Biochemist: The target is a phage tail assembly protein: MVQVRVHETPSAVAESPVKSDQVRDASGRVITLRELDPVQESRLTVAVGPEMAINVMYMNMYAFPAAAVADIDGEEYPLPQNPKQIEGMLAILGKSGLKAISASLRARAKDEDDEATATAAKN

The starting design is a nanobody, numbered sequentially along its chain: QVQLQESGGGLVQPGGSLRLSCAASGSTRSISTMGWYRQAPGKQRELVAAIVSNGTTGYADSVKGRFTISRDNAKNTVYLQMNSLKPEDTAVYYCTAADYKYILEYWGQGTQVTVSS

In silico complex, binder last:
Amino acid sequence: MVQVRVHETPSAVAESPVKSDQVRDASGRVITLRELDPVQESRLTVAVGPEMAINVMYMNMYAFPAAAVADIDGEEYPLPQNPKQIEGMLAILGKSGLKAISASLRARAKDEDDEATATAAKN
Amino acid sequence: QVQLQESGGGLVQPGGSLRLSCAASGSTRSISTMGWYRQAPGKQRELVAAIVSNGTTGYADSVKGRFTISRDNAKNTVYLQMNSLKPEDTAVYYCTAADYKYILEYWGQGTQVTVSS
């Protein structure tokens, strides 16, 4: 059954709507996220080095959020190839960018879990 | 929403061996890393060993040469072969899995390993 939130109407402010692969951070920047495939994940693992690759806190809080950035307000960024490039992206993002990216990535896990559950129920 | 189930813990004499297993189930589609942490009473939880989906492994210095981590990707299962066990290895061992794509981390309930005469 459909659940309706009548009182929560999205604002029709001047800001452009964001696409499904984008987030807007608290400073108003539009960040486009890439989805890393296994090859890109492997290259990132090499780029951070073996000690950091097994450091879940570093990978989850810093390396992968930084690697997820494809574009900020029209400026493209490639996949980071070394820790210096990761740190450079973290500096560009700041707390506001990282918070927005982290929230978006976690929310996408929820959406995919809901789809997987629905598929399993059909089986 | 990944569930982790550890097995293989127990009581063993110094110099003995144990093999821990951890099976992952649920939404395992993008698990990036699986591994083991341990926590002795009154101590901080510490990394023991981890294996990344690309085959990269890492070990705490205190277990290098004695412990070996391996992964069966088809079964979404990680193993920890613990040889030459010492009383200092006594701890609750927790299986972990990380999904770096969605920045998620999962923990098992833990299995007790006790190394005592």

How does it sit?

Structural biologist: It lies against a largely helical surface. CDR2 covers target T45, P50, A53 and I54. CDR3 runs across the hydrophobic V56, M59 and F64 to the target helix spanning L105 to E112, while R29 in CDR1 forms salt bridges with target E112 and D113. All structures and changes in binding here are computed, and none is measured.

Biochemist: Take V52->W with G58->I in CDR2. Binder V52 rests on target T45 and A53, and G58 grazes I54. What happens?

Structural biologist: Predicted binding is greatly reduced, and the candidate has no reliable placement. Both substitutions add bulk, so crowding against the target is plausible.

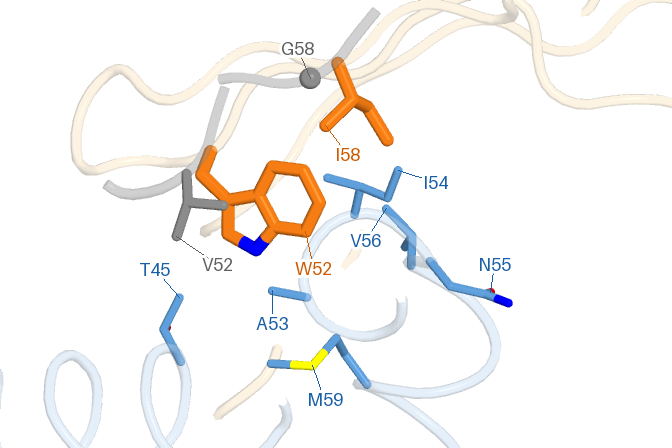
V52->W and G58->I near target T45, A53 and I54, with old side chains gray, new ones orange and target residues blue. Dashes in these pictures mark polar contacts in a single prediction; the text goes by what most predictions agree on, which may be fewer bonds.

Biochemist: What about Y100->R with Y102->Q in CDR3? Y100 touches target V56, M59 and F64 and hydrogen-bonds to the A53 backbone. Y102 lies along R108, A109 and E112, hydrogen-bonding to the last.

Structural biologist: Predicted binding is sharply reduced, leaving the pose uncertain. Two aromatic rings go at once, and arginine's charge probably suits that hydrophobic patch poorly.

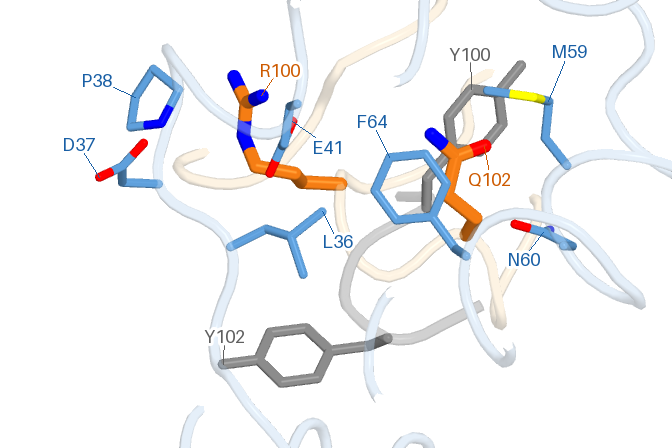
Y100->R and Y102->Q laid onto the earlier design's pose, near target E41, M59 and F64.

Biochemist: And G58->N with Y100->T, changing the glycine beside target I54 and the ring against V56, M59 and F64?

Structural biologist: Again predicted binding is heavily reduced, with no dependable pose. Threonine is probably too short to replace the ring, though the asparagine could also contribute.

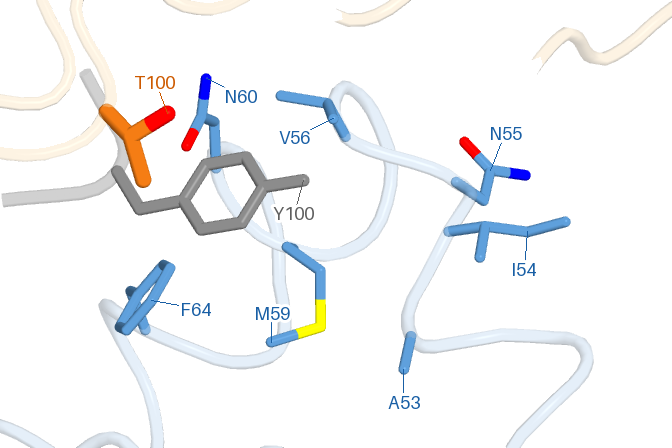
Y100->T with target A53, V56, M59 and F64.

Biochemist: How does V52->L with D99->E fare? V52 meets target T45 and A53, while D99, in CDR3, only brushes N60.

Structural biologist: Predicted binding is much reduced, and the arrangement is unresolved. Each side chain gains just one carbon. Position 52 may have little spare room, but the glutamate cannot be excluded.

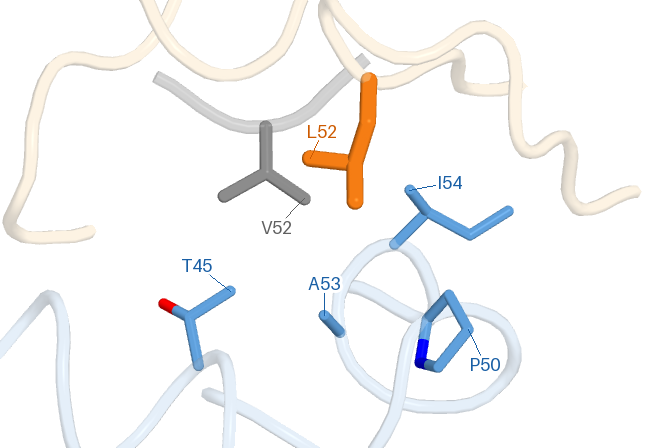
V52->L with target T45, P50, A53 and I54.

Biochemist: Consider T33->S with I103->L. T33, in CDR1, skims target A53. I103, in CDR3, contacts target N60, P65, S102, L105 and R106.

Structural biologist: Predicted binding is improved, making this the best design so far, with both substitutions carried forward. S33 lightly touches target V56. L103 keeps the same neighbours and adds a backbone hydrogen bond to R106. Leucine's different branching may let the loop settle better, although the serine could share the credit.

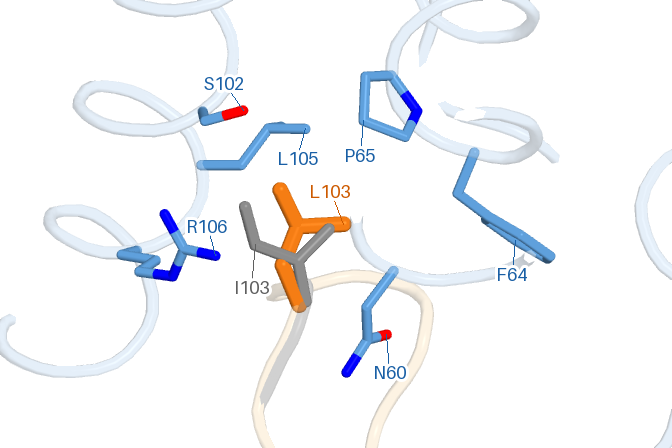
I103->L with target N60, P65, S102, L105 and R106.

Biochemist: From there, what of S33->Y, Y100->F and L103->G? S33 grazes target V56, Y100 covers the hydrophobic patch and bonds to the A53 backbone, and L103 has the contacts you just described.

Structural biologist: Together they give improved predicted binding, and all three enter the best design so far. Y33 lies against target I54 and V56 and hydrogen-bonds to the I54 backbone, while binder A98 leaves V56. F100 loses the bond to A53 but still covers V56, M59 and F64. G103 retains only the backbone bond to R106. The new ring at 33 may outweigh those losses, but no substitution is isolated.

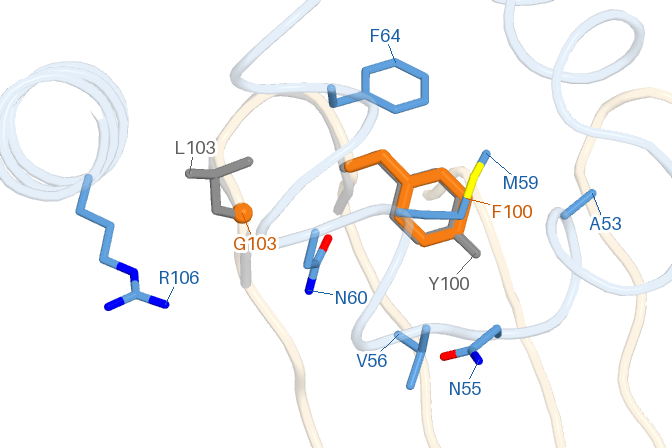
Y100->F and L103->G with target A53, V56, M59, F64 and R106.

Biochemist: What follows from R29->E with A50->F? R29 pairs with target E112 and D113, and A50, in CDR2, sits against I54.

Structural biologist: A large reduction in predicted binding, with no trustworthy pose. Glutamate would face like charges, and phenylalanine may not fit where alanine does. Either could suffice.

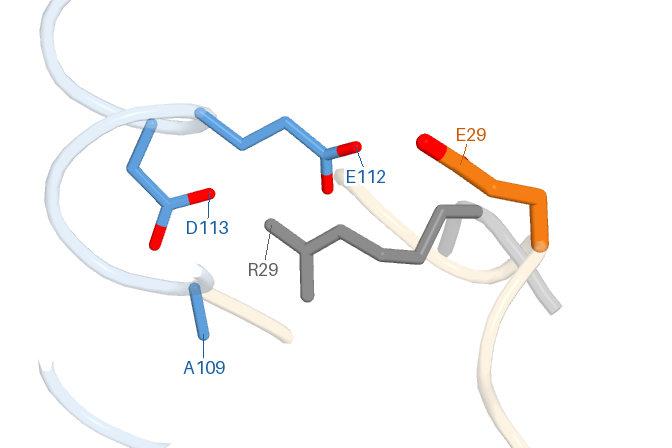
R29->E laid onto the earlier design's pose, near target A109, E112 and D113.

Biochemist: Now G55->I with T56->Y, both in CDR2. G55 has no lasting contact, and T56 touches target P50.

Structural biologist: Predicted binding is essentially unchanged, so neither is kept. I55 reaches target S42, T45 and V46. Y56 spreads over T45, V46, G49, P50 and A53 and hydrogen-bonds to the V46 backbone. Elsewhere, binder Y37 gains contact with target V56 and G103 bonds to N60, but binder N54 leaves T45, and F100 and E105 leave V56. The gains and losses may cancel.

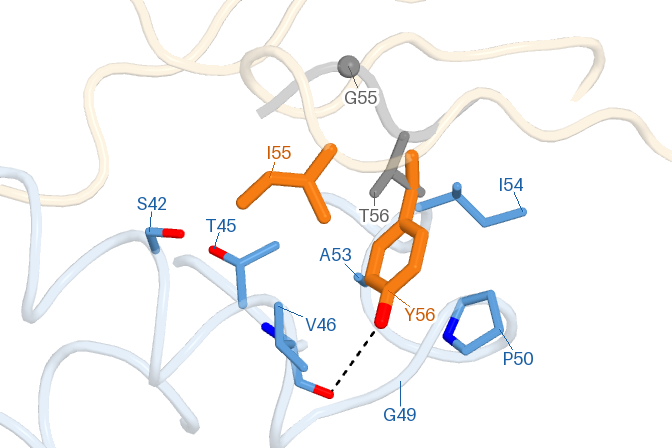
G55->I and T56->Y with target S42, T45, V46, G49 and P50.

Biochemist: And N54->G with K101->G? Binder N54 lies against target T45, while K101, in CDR3, forms salt bridges with E35 and E41.

Structural biologist: Here predicted binding is strongly reduced. G54 makes no stable contact, and G101 merely brushes target F64 and L105. Despite gains at binder Y37 and G103, S27 loses its bond to target D113, and CDR2 loses contact with P50 and A53. Lost charge pairing and looser loops are both plausible causes.

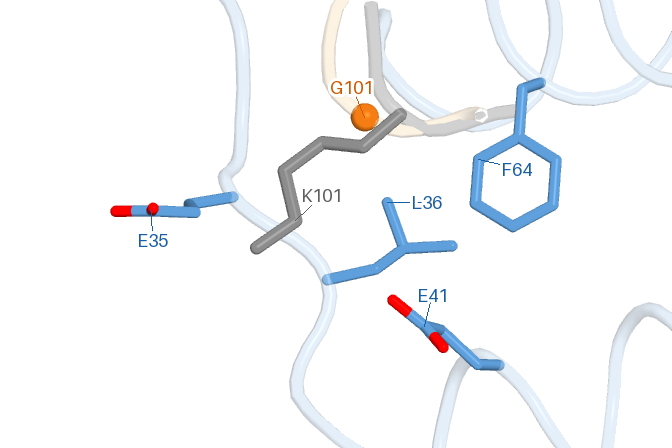
K101->G with target E35, L36, E41 and F64.

Biochemist: What about T56->Y with E105->Y? Binder T56 touches target P50, and E105, in CDR3, touches target V56.

Structural biologist: Predicted binding is reduced. Y56 covers target T45, V46, P50 and A53, while Y105 contacts M57 instead of V56. Since Y56 also appears in the unchanged candidate, suspicion leans toward Y105, though the contacts offer no clear explanation.

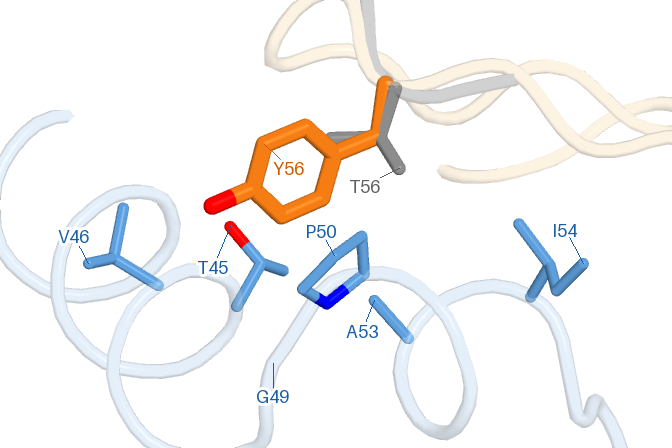
T56->Y with target T45, V46, P50 and A53.

Biochemist: Suppose T56->Y comes with K101->R. The threonine meets target P50, and the lysine pairs with E35 and E41.

Structural biologist: That pair improves predicted binding, and both join the best design so far. Y56 stretches across target T45, V46, G49, P50 and A53, a surface of small side chains that could suit a flat ring. R101 only skims L36, E41, F64 and L105, without the salt bridges. The tyrosine's coverage is an appealing explanation, but its outcome varies with the accompanying substitution, so the credit belongs to the pair.

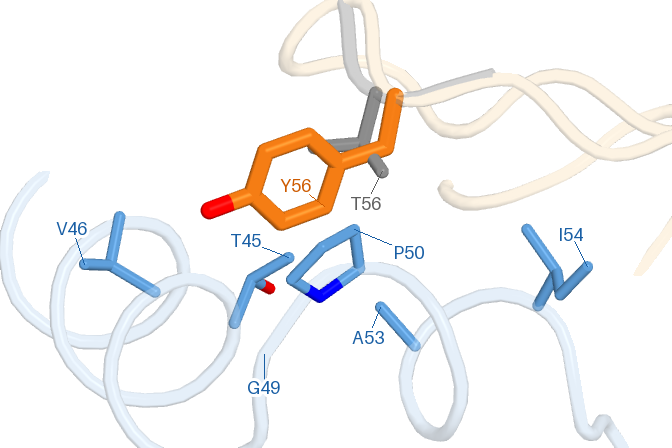
T56->Y with target T45, V46, G49, P50 and A53.

Biochemist: How about R29->H with G58->P? R29 still pairs with target E112 and D113, and G58 grazes I54.

Structural biologist: Predicted binding is severely reduced, and no pose is convincing. Histidine is shorter and mostly neutral, so it probably cannot sustain the salt bridges, while proline may distort the strand at 58.

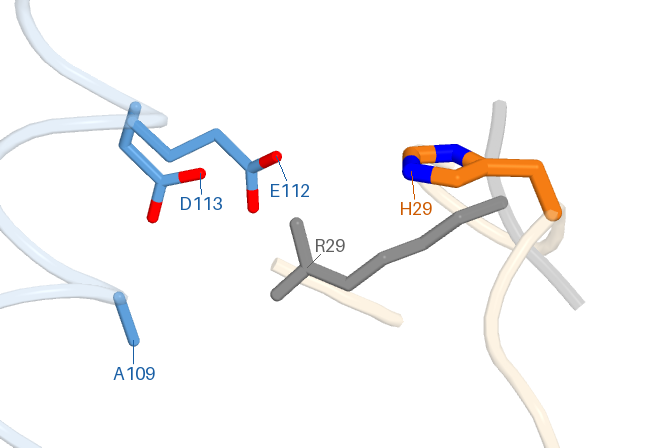
R29->H with target A109, E112 and D113.

Biochemist: Take R101->G with E105->Y. R101 lightly touches target L36, E41, F64 and L105, and binder E105 rests on V56.

Structural biologist: Predicted binding is reduced by a wide margin. G101 still brushes target F64 and L105, and Y105 contacts V56, so the contacts explain little. Both substitutions appear in earlier candidates that fare poorly. Glycine may leave CDR3 too flexible, or remove a useful positive charge near target E41.

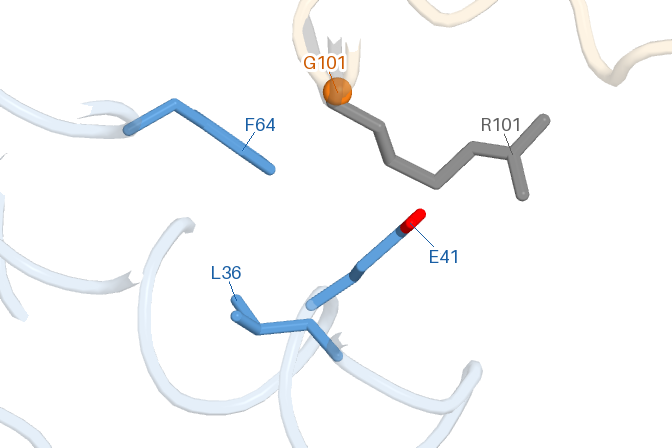
R101->G with target L36, E41 and F64.

Biochemist: What happens with Y56->L and F100->R? Binder Y56 covers the target from T45 to A53, and F100 sits on V56, M59 and F64.

Structural biologist: The reduction in predicted binding is large, and the placement becomes unreliable. Leucine offers less surface than tyrosine, and arginine again brings charge to the hydrophobic patch, probably at a cost.

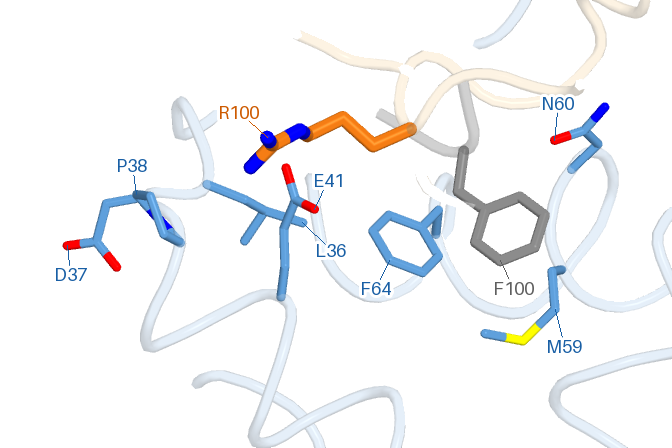
F100->R laid onto the earlier design's pose, near target E41, M59 and F64.

Biochemist: And R29->G with Y33->D? These CDR1 residues hold the salt bridges to target E112 and D113 and the contacts with I54 and V56, respectively.

Structural biologist: Predicted binding is greatly reduced. G29 has no persistent contact, and D33 only grazes target A53, I54 and V56. Binder A98 regains V56, but Y56 loses G49. Removing the salt bridges and putting a carboxylate beside hydrophobic residues are both likely to hurt.

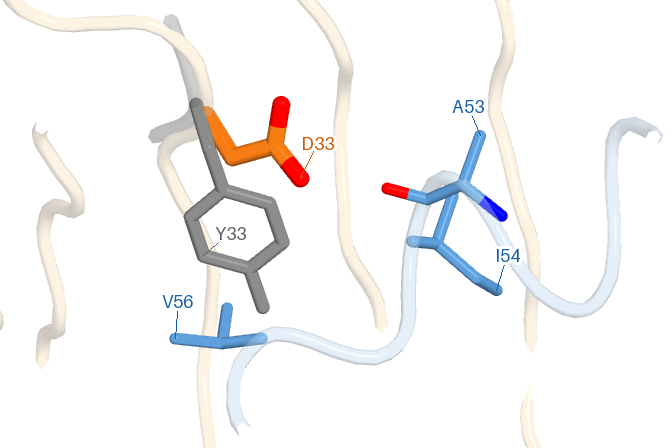
Y33->D with target A53, I54 and V56.

Biochemist: What of F100->Y with Y102->M? F100 covers target V56, M59 and F64. Y102 lies along L105, R108, A109 and E112 and hydrogen-bonds to E112.

Structural biologist: Predicted binding is reduced, so neither is kept. Y100 retains the patch and adds target N60. M102 keeps R108, A109 and E112 but loses L105 and the hydrogen bond, and contacts around target I54 reshuffle. Tyrosine at 100 is tolerated in earlier designs, so losing the ring and hydroxyl at 102 seems the likelier cause.

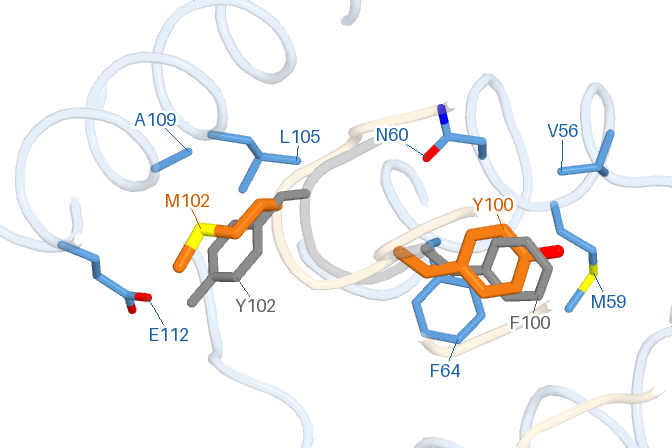
F100->Y and Y102->M with target V56, M59, F64, L105 and E112.

Biochemist: Which design is best overall?

Structural biologist: The one carrying T33->Y, T56->Y, Y100->F, K101->R and I103->G. Its predicted binding is greatly improved over the start, and its interface is modelled with confidence: QVQLQESGGGLVQPGGSLRLSCAASGSTRSISYMGWYRQAPGKQRELVAAIVSNGYTGYADSVKGRFTISRDNAKNTVYLQMNSLKPEDTAVYYCTAADFRYGLEYWGQGTQVTVSS

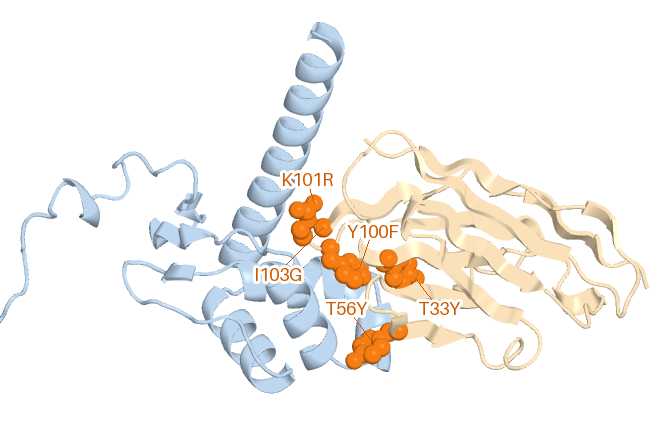
The final complex, with the target pale blue, the binder pale orange and side chains that differ from the start as orange spheres.

Biochemist: So what does this target want from a binder?

Structural biologist: The predictions favor aromatic rings over its nonpolar surfaces: binder Y33 on target I54 and V56, Y56 across T45 to A53, and phenylalanine or tyrosine at 100 on V56, M59 and F64. At the acidic end, they favor binder R29 pairing with target E112 and D113, and Y102 hydrogen-bonding to E112. Binder L104 adds a backbone bond to target N60, while position 103 can do without a side chain.

They also favor keeping binder A50, V52 and G58 small, a long basic residue at 101, and glutamate at 105. Avoid charge at 33 or 100, loss of the arginine at 29, and glycine at 101. Because every candidate combines substitutions, these preferences for individual positions remain inferences.